# Side-chain changes in a nanobody against a nucleotidyl transferase domain protein

The target was a polymerase nucleotidyl transferase domain-containing protein from Bacillota.

Target sequence, possibly a single domain of the protein: MINSEIIIKKLKEELEPLQYVHAMWLEGADAIGQADEYSDIDIYIDIEDEHEQEAIDKVENILSRVSEIDYKYVMNHGHPKLRQRIYHLKGSSEYLMIDFCWQLHSRDKEEYVYIKGNTIEAAKVIFDKSEIIRYKDYKEEDYKSFNIEALEECKYRYSQHCRVEKYIHRGMYLEAYAYYNRYVLEPLINVLRMIYTPAHAHYYLIHISQHLPKNEVEKLQFFAQVSSLKDIEDKIPQAKIWFSELVERLKELGME

Starting nanobody, numbered sequentially along the chain: QLQLVETGGGLVKPGGSLRLSCVVSGFDIVYHAMAWVRQAPGKELEWVSSISPNGDDTYYEDSVKGRFTISTDNAKNTLYLQMSSLKPEDTAVYYCARVKKIGGKYYIDHWGQGTQVTVSS

A model of the two together, with the target as the first chain:
């Protein structure tokens, strides 16, 4: 069976000798040693701008010699310094998507510095010829003003639960569910992120079961699991209590 | 019902200025990275500028640095692009976009219908 180790080894062998490839690294589960049978691969290389098309063609040639590329998606987000494509190779796990990113060497390197000890956005360096992968210390002040403003928005939403309650009274489940998510559940997620992952408050639910303590995940899951208007109605008061507790924990952490 | 509505485009002479606005509904821009992207006739989509959640960090494509300024007004749920020293090569349809940055990668998950900017004498 074709696995991530085979793919990474082949890429390393053929990319490392190329002068226009400065580095290759992984992110995601492979970077933190938590890859399993359901994991995809997040692969990055740093390349000289002038060799962009050559580097793309080279990677696709390498992958096609490992196995047939049976899925390919070109991600067109328009970023001037990034190229991104998604691949799947025939004979690999259906979950083993290759999320490949070419980062142009001329990019603003300060935008791509990793935080020391951060397990949420971590790099596993395969090779680095030019000190591409760099680290900085976590500094709370870099995120504090953003998170304080986001916290005030969360408090506003919790003052507005009448917007959910009106749809409960009207018997309109779809509307009540949508407003419950926006005014009750999302603020809980956001304040939990501010407590546990302040540098990544924008991650919302992405990998949240791995990023938060188990007891917090279980409690959040209780509030996410609503199946009726009655269920929503019963959970709103409980959510208000927990939100108040979380806000107080943020105040104790200096978030004011 | 996510909605991103761009306004403020138009015809302007070289060296002139425009301010684009993007009014957002269905989500709070304070929690999301936002961007302006553009597409000139017959050209591929080009990233212009982006702003981190809550506005603390801004990023610009090289050709617009020092001429364009991205900003937000969270109370109005509105994204702005102040454009100055406009050049004919800035002629394009400009789109407001919601962006996710996960690790070293960018994903646009929503964008508007765009607003035309034409820089011509």
């Amino acid at each position: 069976m074709i696995n991530s180790e085979i793919i990474i080894k082949k890429l390393k062998e053929e990319l490392e000798p190329l002068q226009y490839v400065h580095a290759m690294w992984l992110e995601g589960a492979d970077a933190i040693g938590q890859a399993d049978e359901y994991s995809d691969i997040d692969i990055y290389i740093d390349i000289e701008d002038e060799h962009e098309q050559e580097a793309i063609d080279k990677v696709e040639n390498i992958l096609s010699r490992v196995s047939e590329i049976d899925y390919k998606y070109v991600m067109n987000h328009g970023h001037p310094k990034l190229r991104q494509r998604i691949y799947h190779l025939k004979g690999s796990s259906e979950y083993l998507m290759i999320d490949f990113c070419w980062q142009l060497h001329s990019r603003d390197k300060e935008e791509y510095v990793y935080i020391k000890g951060n397990t949420i956005e971590a790099a596993k360096v395969i090779f680095d010829k030019s000190e591409i992968i760099r680290y900085k210390d976590y500094k709370e002040e870099d995120y504090k003003s953003f998170n304080i403003e986001a916290l005030e928005e969360c408090k506003y939403r919790y003052s507005q639960h009448c917007r959910v309650e009106k749809y409960i009274h009207r018997g309109m489940y779809l509307e009540a569910y949508a407003y419950y998510n926006r005014y009750v559940l999302e603020p809980l997620i956001n304040v939990l992120r501010m407590i546990y992952t302040p540098a990544h408050a924008h991650y919302y639910l992405i990998h949240i079961s791995q990023h938060l303590p188990k007891n917090e995940v279980e409690k959040l899951q209780f509030f996410a699991q609503v199946s009726s208007l009655k269920d929503i109605e019963d959970k709103i008061p409980q959510a208000k209590i927990w939100f108040s507790e979380l806000v107080e924990r943020l105040k104790e952490l200096g978030m004011e | 019902q996510l909605q991103l509505v761009e306004t403020g485009g138009g015809l302007v002479k070289p060296g002139g200025s425009l301010r684009l606005s993007c009014v957002v509904s269905g989500f709070d821009i304070v929690y999301h990275a936002m961007a302006w992207v553009r597409q000139a006739p017959g050209k591929e989509l080009e990233w212009v500028s982006s702003i981190s959640p809550n506005g603390d960090d801004t990023y610009y494509e090289d050709s617009v640095k020092g001429r364009f300024t991205i900003s937000t007004d969270n109370a109005k749920n509105t994204l702005y692009l102040q454009m100055s020293s406009l050049k004919p090569e800035d002629t394009a349809v400009y789109y407001c976009a919601r962006v996710k940055k996960i690790g070293g990668k960018y994903y646009i998950d929503h964008w508007g219908q765009g607003t035309q900017v034409t820089v011509s004498s």

All structures and binding outcomes here were computed predictions, and none was measured experimentally.

## Tyr107Ile

The first variant carried Tyr107Ile, in the nanobody's CDR3 loop, and was predicted to bind about as well as the start. The tyrosine had rested against the target's Met75 and Gln84 and formed hydrogen bonds with Gln84 and Asp99. Isoleucine found no lasting partner, and several contacts shifted elsewhere. Apparently the tyrosine's interactions were dispensable here. The start remained the parent sequence, the best design so far and the basis for the next variant.

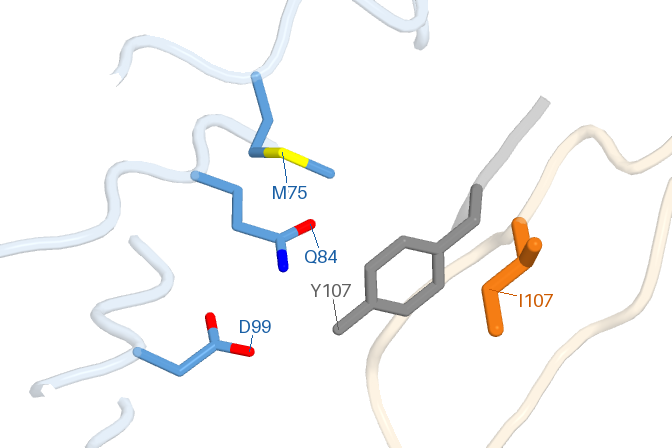
Tyr107Ile beside the target's Met75, Gln84 and Asp99, with the old side chain in gray, the new one in orange and target residues in blue. Only one of the repeated predictions is pictured each time, with dashes for its possible hydrogen bonds; the description keeps to bonds found in a majority of the models.

## Tyr31Leu

Over in CDR1, Tyr31Leu had a positive predicted effect. Tyrosine had lain against the target's Ala150, Glu153 and Asn190, with hydrogen bonds to the backbone of Ala150 and Cys154. Leucine gave up those bonds and Asn190, stayed with Ala150 and Glu153, and reached Phe146. A compact hydrophobic side chain probably suited this helical surface better than a long one with a polar tip. Leu31 entered the parent sequence.

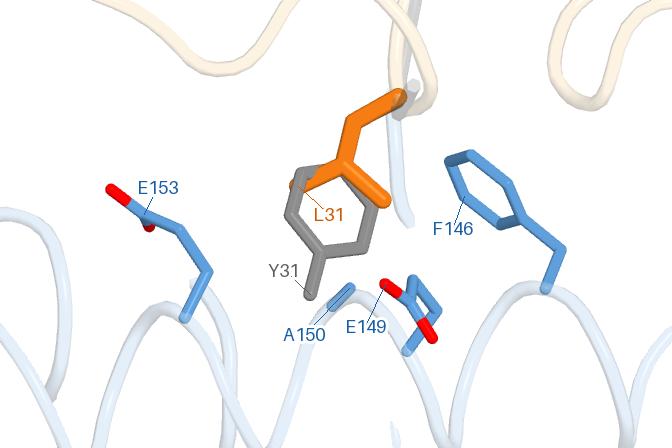
Tyr31Leu with the target's Phe146, Glu149, Ala150 and Glu153, the old binder superimposed on the new pose.

## Tyr106His

Back in CDR3, Tyr106His left predicted binding essentially unchanged. Both rings sat against the target's His79 and Leu82. Histidine added contact with the target's Tyr112, but the hydrogen bond to Glu111 and the backbone hydrogen bond to Gln84 disappeared. The shared ring packing may have been what mattered, or the gains and losses may have cancelled. Tyrosine stayed.

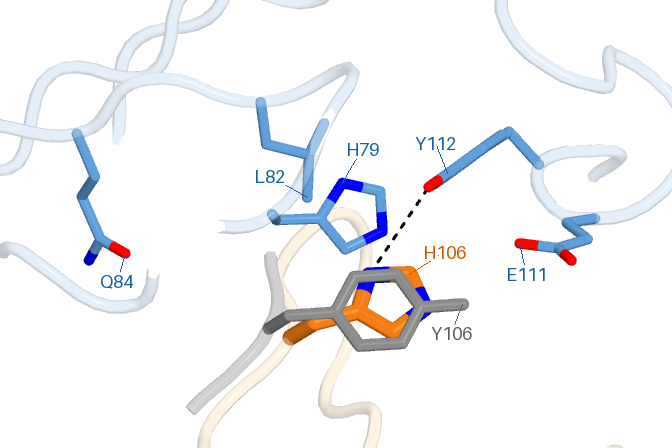
Tyr106His among the target's His79, Leu82, Gln84, Glu111 and Tyr112.

## Gly26Gln

For Gly26Gln, in CDR1, the predicted effect was neutral. Glycine had already used its backbone to hydrogen-bond with the target's Arg182. Glutamine preserved that bond and added packing and a side-chain hydrogen bond to the same arginine. Such a bond competes with water, which could explain why the extra contact brought no benefit. The change was not kept.

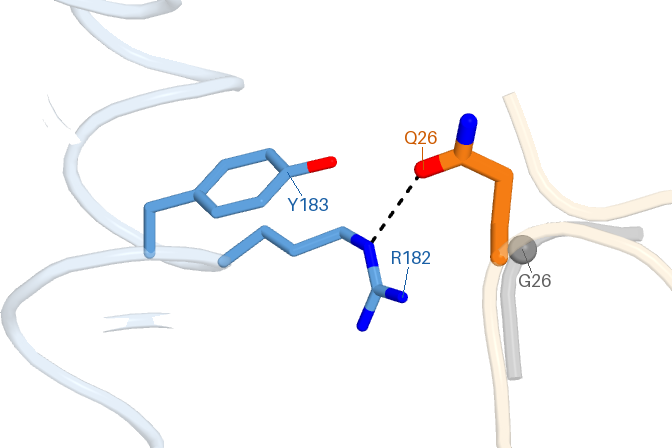
Gly26Gln near the target's Arg182 and Tyr183.

## Val30His

The next CDR1 variant, Val30His, was predicted to bind much like the parent sequence. Valine had leaned on the target's Glu149, whereas histidine only grazed Glu149 and Phe146. Histidine is mostly uncharged at neutral pH, so it presumably offered the glutamate little attraction. The parent sequence stood.

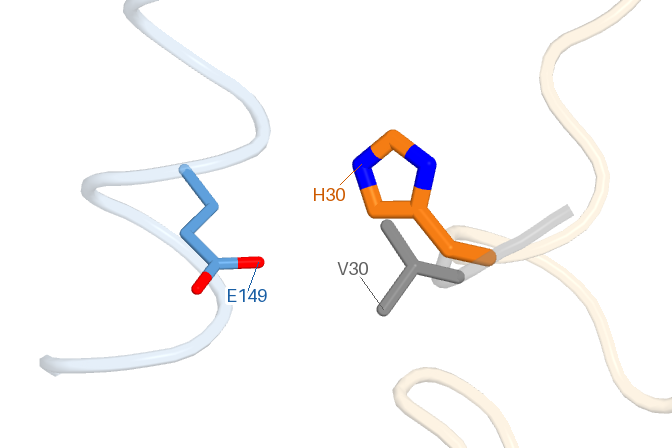
Val30His next to the target's Glu149.

## Asn54Leu

In CDR2, Asn54Leu gave a variant predicted to bind better. In the parent sequence, asparagine had made only glancing contact with the target's Phe146. Leucine settled against Ser145, Phe146 and Glu149, on the same helical stretch that met the binder's Leu31. The likely gain came from covering more of the phenylalanine and its surroundings with a nonpolar side chain. Leu54 was carried forward.

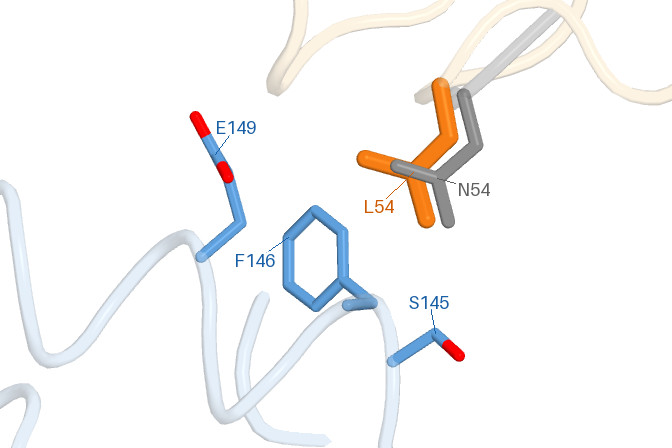
Asn54Leu with the target's Ser145, Phe146 and Glu149.

## Lys105His

Lys105His, in the middle of CDR3, had a strongly negative predicted effect. Lysine had extended along the target's strand residues Tyr44, Gln84, Asp99 and Cys101, forming salt bridges with Asp42 and Asp99. Histidine kept the same packing partners and hydrogen-bonded to Tyr44 and Gln84, but the salt bridges were gone. The binder's neighbouring Tyr106 also lost its backbone hydrogen bond to the target's Gln84.

With the packing preserved, the missing positive charge was the most plausible cause. The parent sequence kept its lysine.

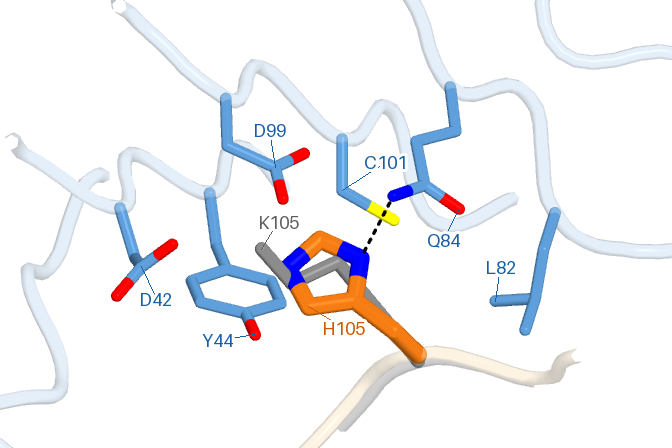
Lys105His among the target's Asp42, Tyr44, Leu82, Gln84, Asp99 and Cys101.

## Val30Arg and Asp57Lys

This variant combined Val30Arg in CDR1 with Asp57Lys in CDR2, and it was predicted to bind better. Valine had by now only brushed the target's Glu149, while arginine formed a salt bridge with it. The binder's Asp57 had lacked a stable partner, while lysine formed a salt bridge with the target's Glu111.

Each change set a positive charge opposite a glutamate, which offered a reasonable explanation and fitted the neutral result for histidine at position 30. Neither was tried alone, however, so the credit belonged to the pair. Both joined the parent sequence.

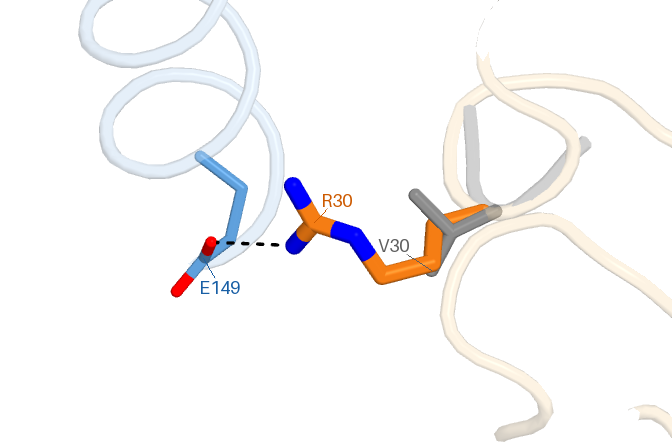
Val30Arg beside the target's Glu149.

## Lys105His

On this updated parent sequence, Lys105His was predicted to bind worse, though the drop was less severe than before. Histidine retained the packing and hydrogen-bonded to the target's Tyr44, Gln84 and, this time, Asp99. Even so, the salt bridges to Asp42 and Asp99 were lost. The binder's Lys101 also lost its hydrogen bond to the backbone of target Glu111, and binder Tyr107 parted from target Met75. A hydrogen bond to the aspartate seemed a poor substitute for an opposite charge, and the change was dropped.

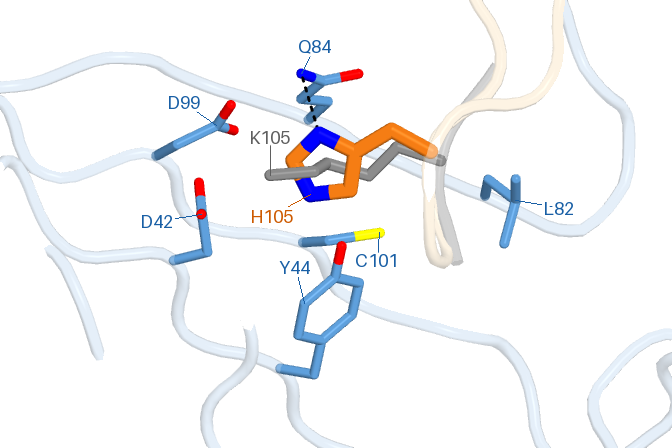
Lys105His with the target's Asp42 and Asp99, alongside Tyr44, Leu82, Gln84 and Cys101.

## Gly104Val

One residue earlier in CDR3, Gly104Val produced a variant predicted to bind far worse. Glycine's backbone had hydrogen-bonded to the target's Glu27, Tyr44 and Gln103. Valine lost all of these bonds and instead pressed against Tyr44 and Tyr112, while the binder's Lys101 lost its own contact with that Tyr112. Most likely the backbone could approach so closely only with no side chain in the way. Glycine was retained.

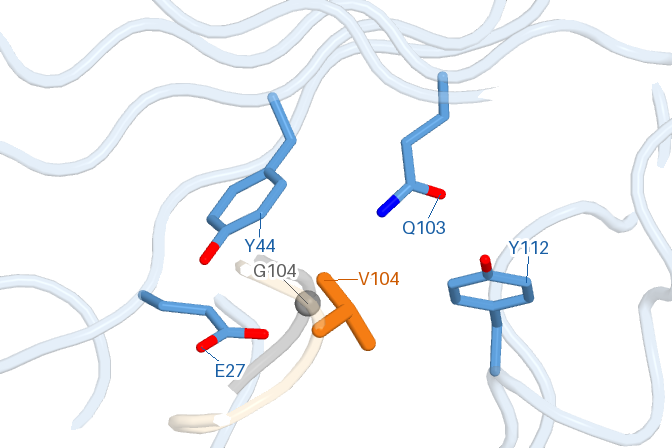
Gly104Val amid the target's Glu27, Tyr44, Gln103 and Tyr112.

## Tyr107Gly

The predicted effect of Tyr107Gly, also in CDR3, was negative. Removing the ring ended its contact with the target's Met75, and the binder's Tyr106 lost its backbone hydrogen bond to the target's Gln84.

Isoleucine had also given up Met75 at no apparent cost, albeit in an earlier parent sequence, so that contact alone did not explain the result. Perhaps a substantial side chain helped the loop hold its shape, while glycine left it too flexible. The parent sequence was left as it was.

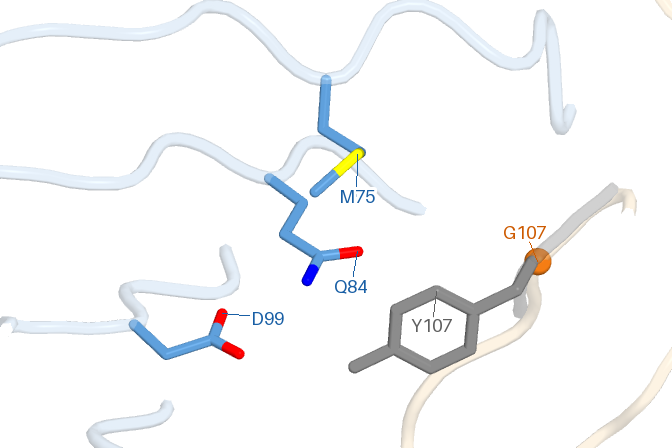
Tyr107Gly near the target's Met75, Gln84 and Asp99.

## Gly26Phe

Gly26Phe, in CDR1, made no appreciable difference to predicted binding. In this parent sequence, glycine had scarcely reached the target's Arg182. Phenylalanine lay against the arginine and made a backbone hydrogen bond to it. As with glutamine, more contact brought no advantage, suggesting that this spot contributed little. The change was set aside.

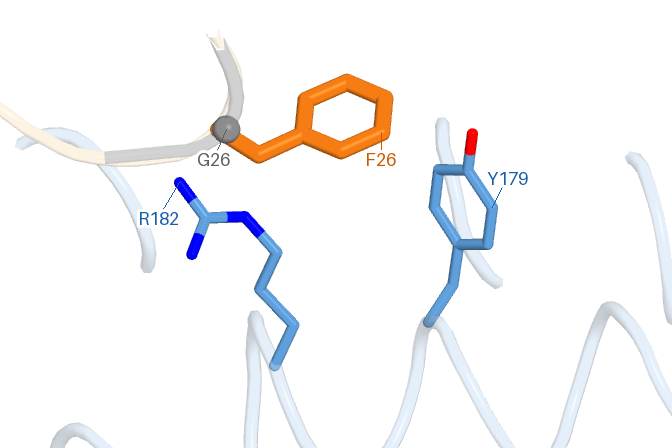
Gly26Phe beside the target's Tyr179 and Arg182.

## Lys105Tyr

With Lys105Tyr in CDR3, the nanobody was predicted to bind worse. Of the lysine's target partners, tyrosine kept only Gln84, losing the salt bridges to Asp42 and Asp99 and the rest of the packing. Nearby, binder Gly104 lost its hydrogen bond to target Gln103, and binder Tyr107 lost touch with target Met75. Like the histidine variants, this one pointed to a site that preferred a slender, positively charged side chain. Lysine remained.

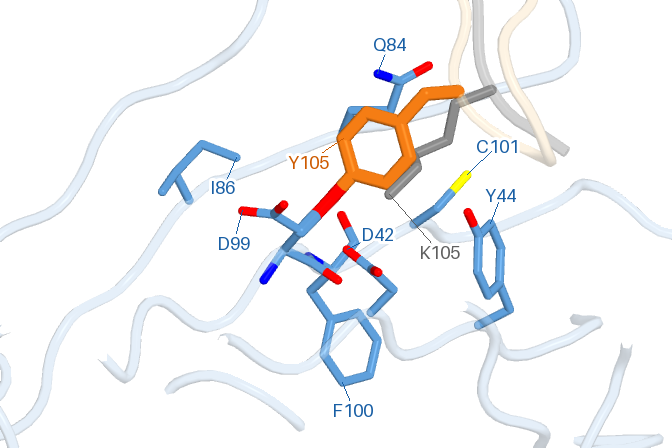
Lys105Tyr among the target's Asp42, Tyr44, Gln84, Ile86, Asp99, Phe100 and Cys101.

## Leu54Phe

In CDR2, Leu54Phe had a negative predicted effect. Phenylalanine still met the target's Phe146 and Glu149, but lacked leucine's contact with Ser145. Since leucine outperformed both asparagine and phenylalanine, shape probably mattered along with hydrophobicity, the larger, flat ring fitting less well. Leucine was kept.

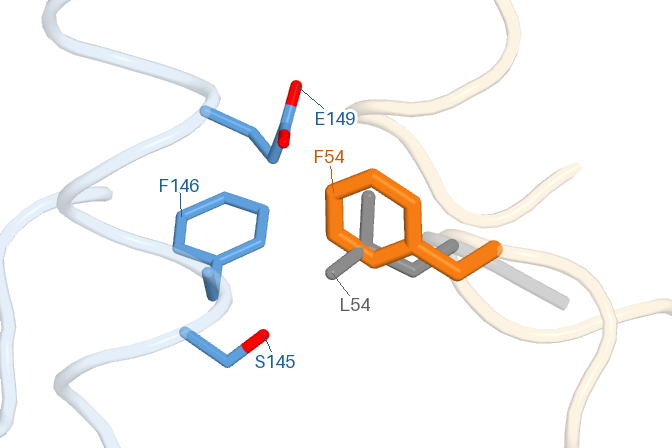
Leu54Phe against the target's Ser145, Phe146 and Glu149.

## The resulting design

The best design overall carried Val30Arg, Tyr31Leu, Asn54Leu and Asp57Lys. It was predicted to bind far better than the start, and its interface was modelled with confidence.

Final sequence: QLQLVETGGGLVKPGGSLRLSCVVSGFDIRLHAMAWVRQAPGKELEWVSSISPLGDKTYYEDSVKGRFTISTDNAKNTLYLQMSSLKPEDTAVYYCARVKKIGGKYYIDHWGQGTQVTVSS

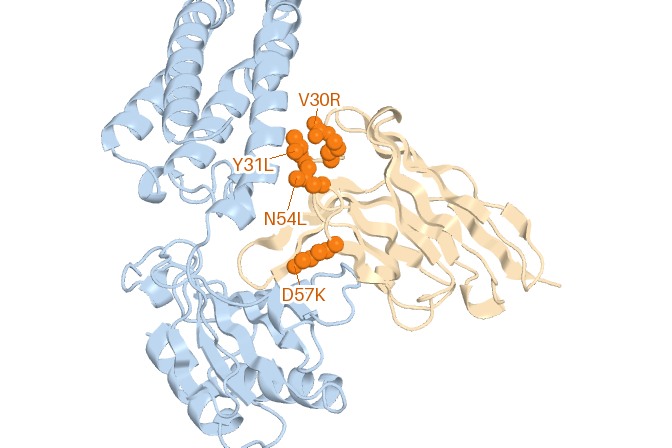
The whole final complex, with the target in pale blue, the binder in pale orange and the side chains that differ from the start as orange spheres.

## What the predictions favored

In CDR3, the predictions favored glycine at binder position 104, with its backbone against the target's Glu27, Tyr44 and Gln103, and lysine at 105, paired with the target's Asp42 and Asp99. Binder position 106 accepted tyrosine or histidine, and 107 accepted tyrosine or isoleucine.

In CDR1 and CDR2, they favored leucines at 31 and 54, covering the target helix around Phe146. Arginine at 30 and lysine at 57 were favored as a pair, opposite the target's Glu149 and Glu111. Larger side chains at binder position 26 earned nothing.

The changes to avoid in the binder were added bulk at 104, a ring in place of the charge at 105, glycine at 107 and phenylalanine at 54. Overall, the predictions favored positive charges facing this target's acidic residues, medium-sized aliphatic side chains on its helix, and a CDR3 backbone left free to come close.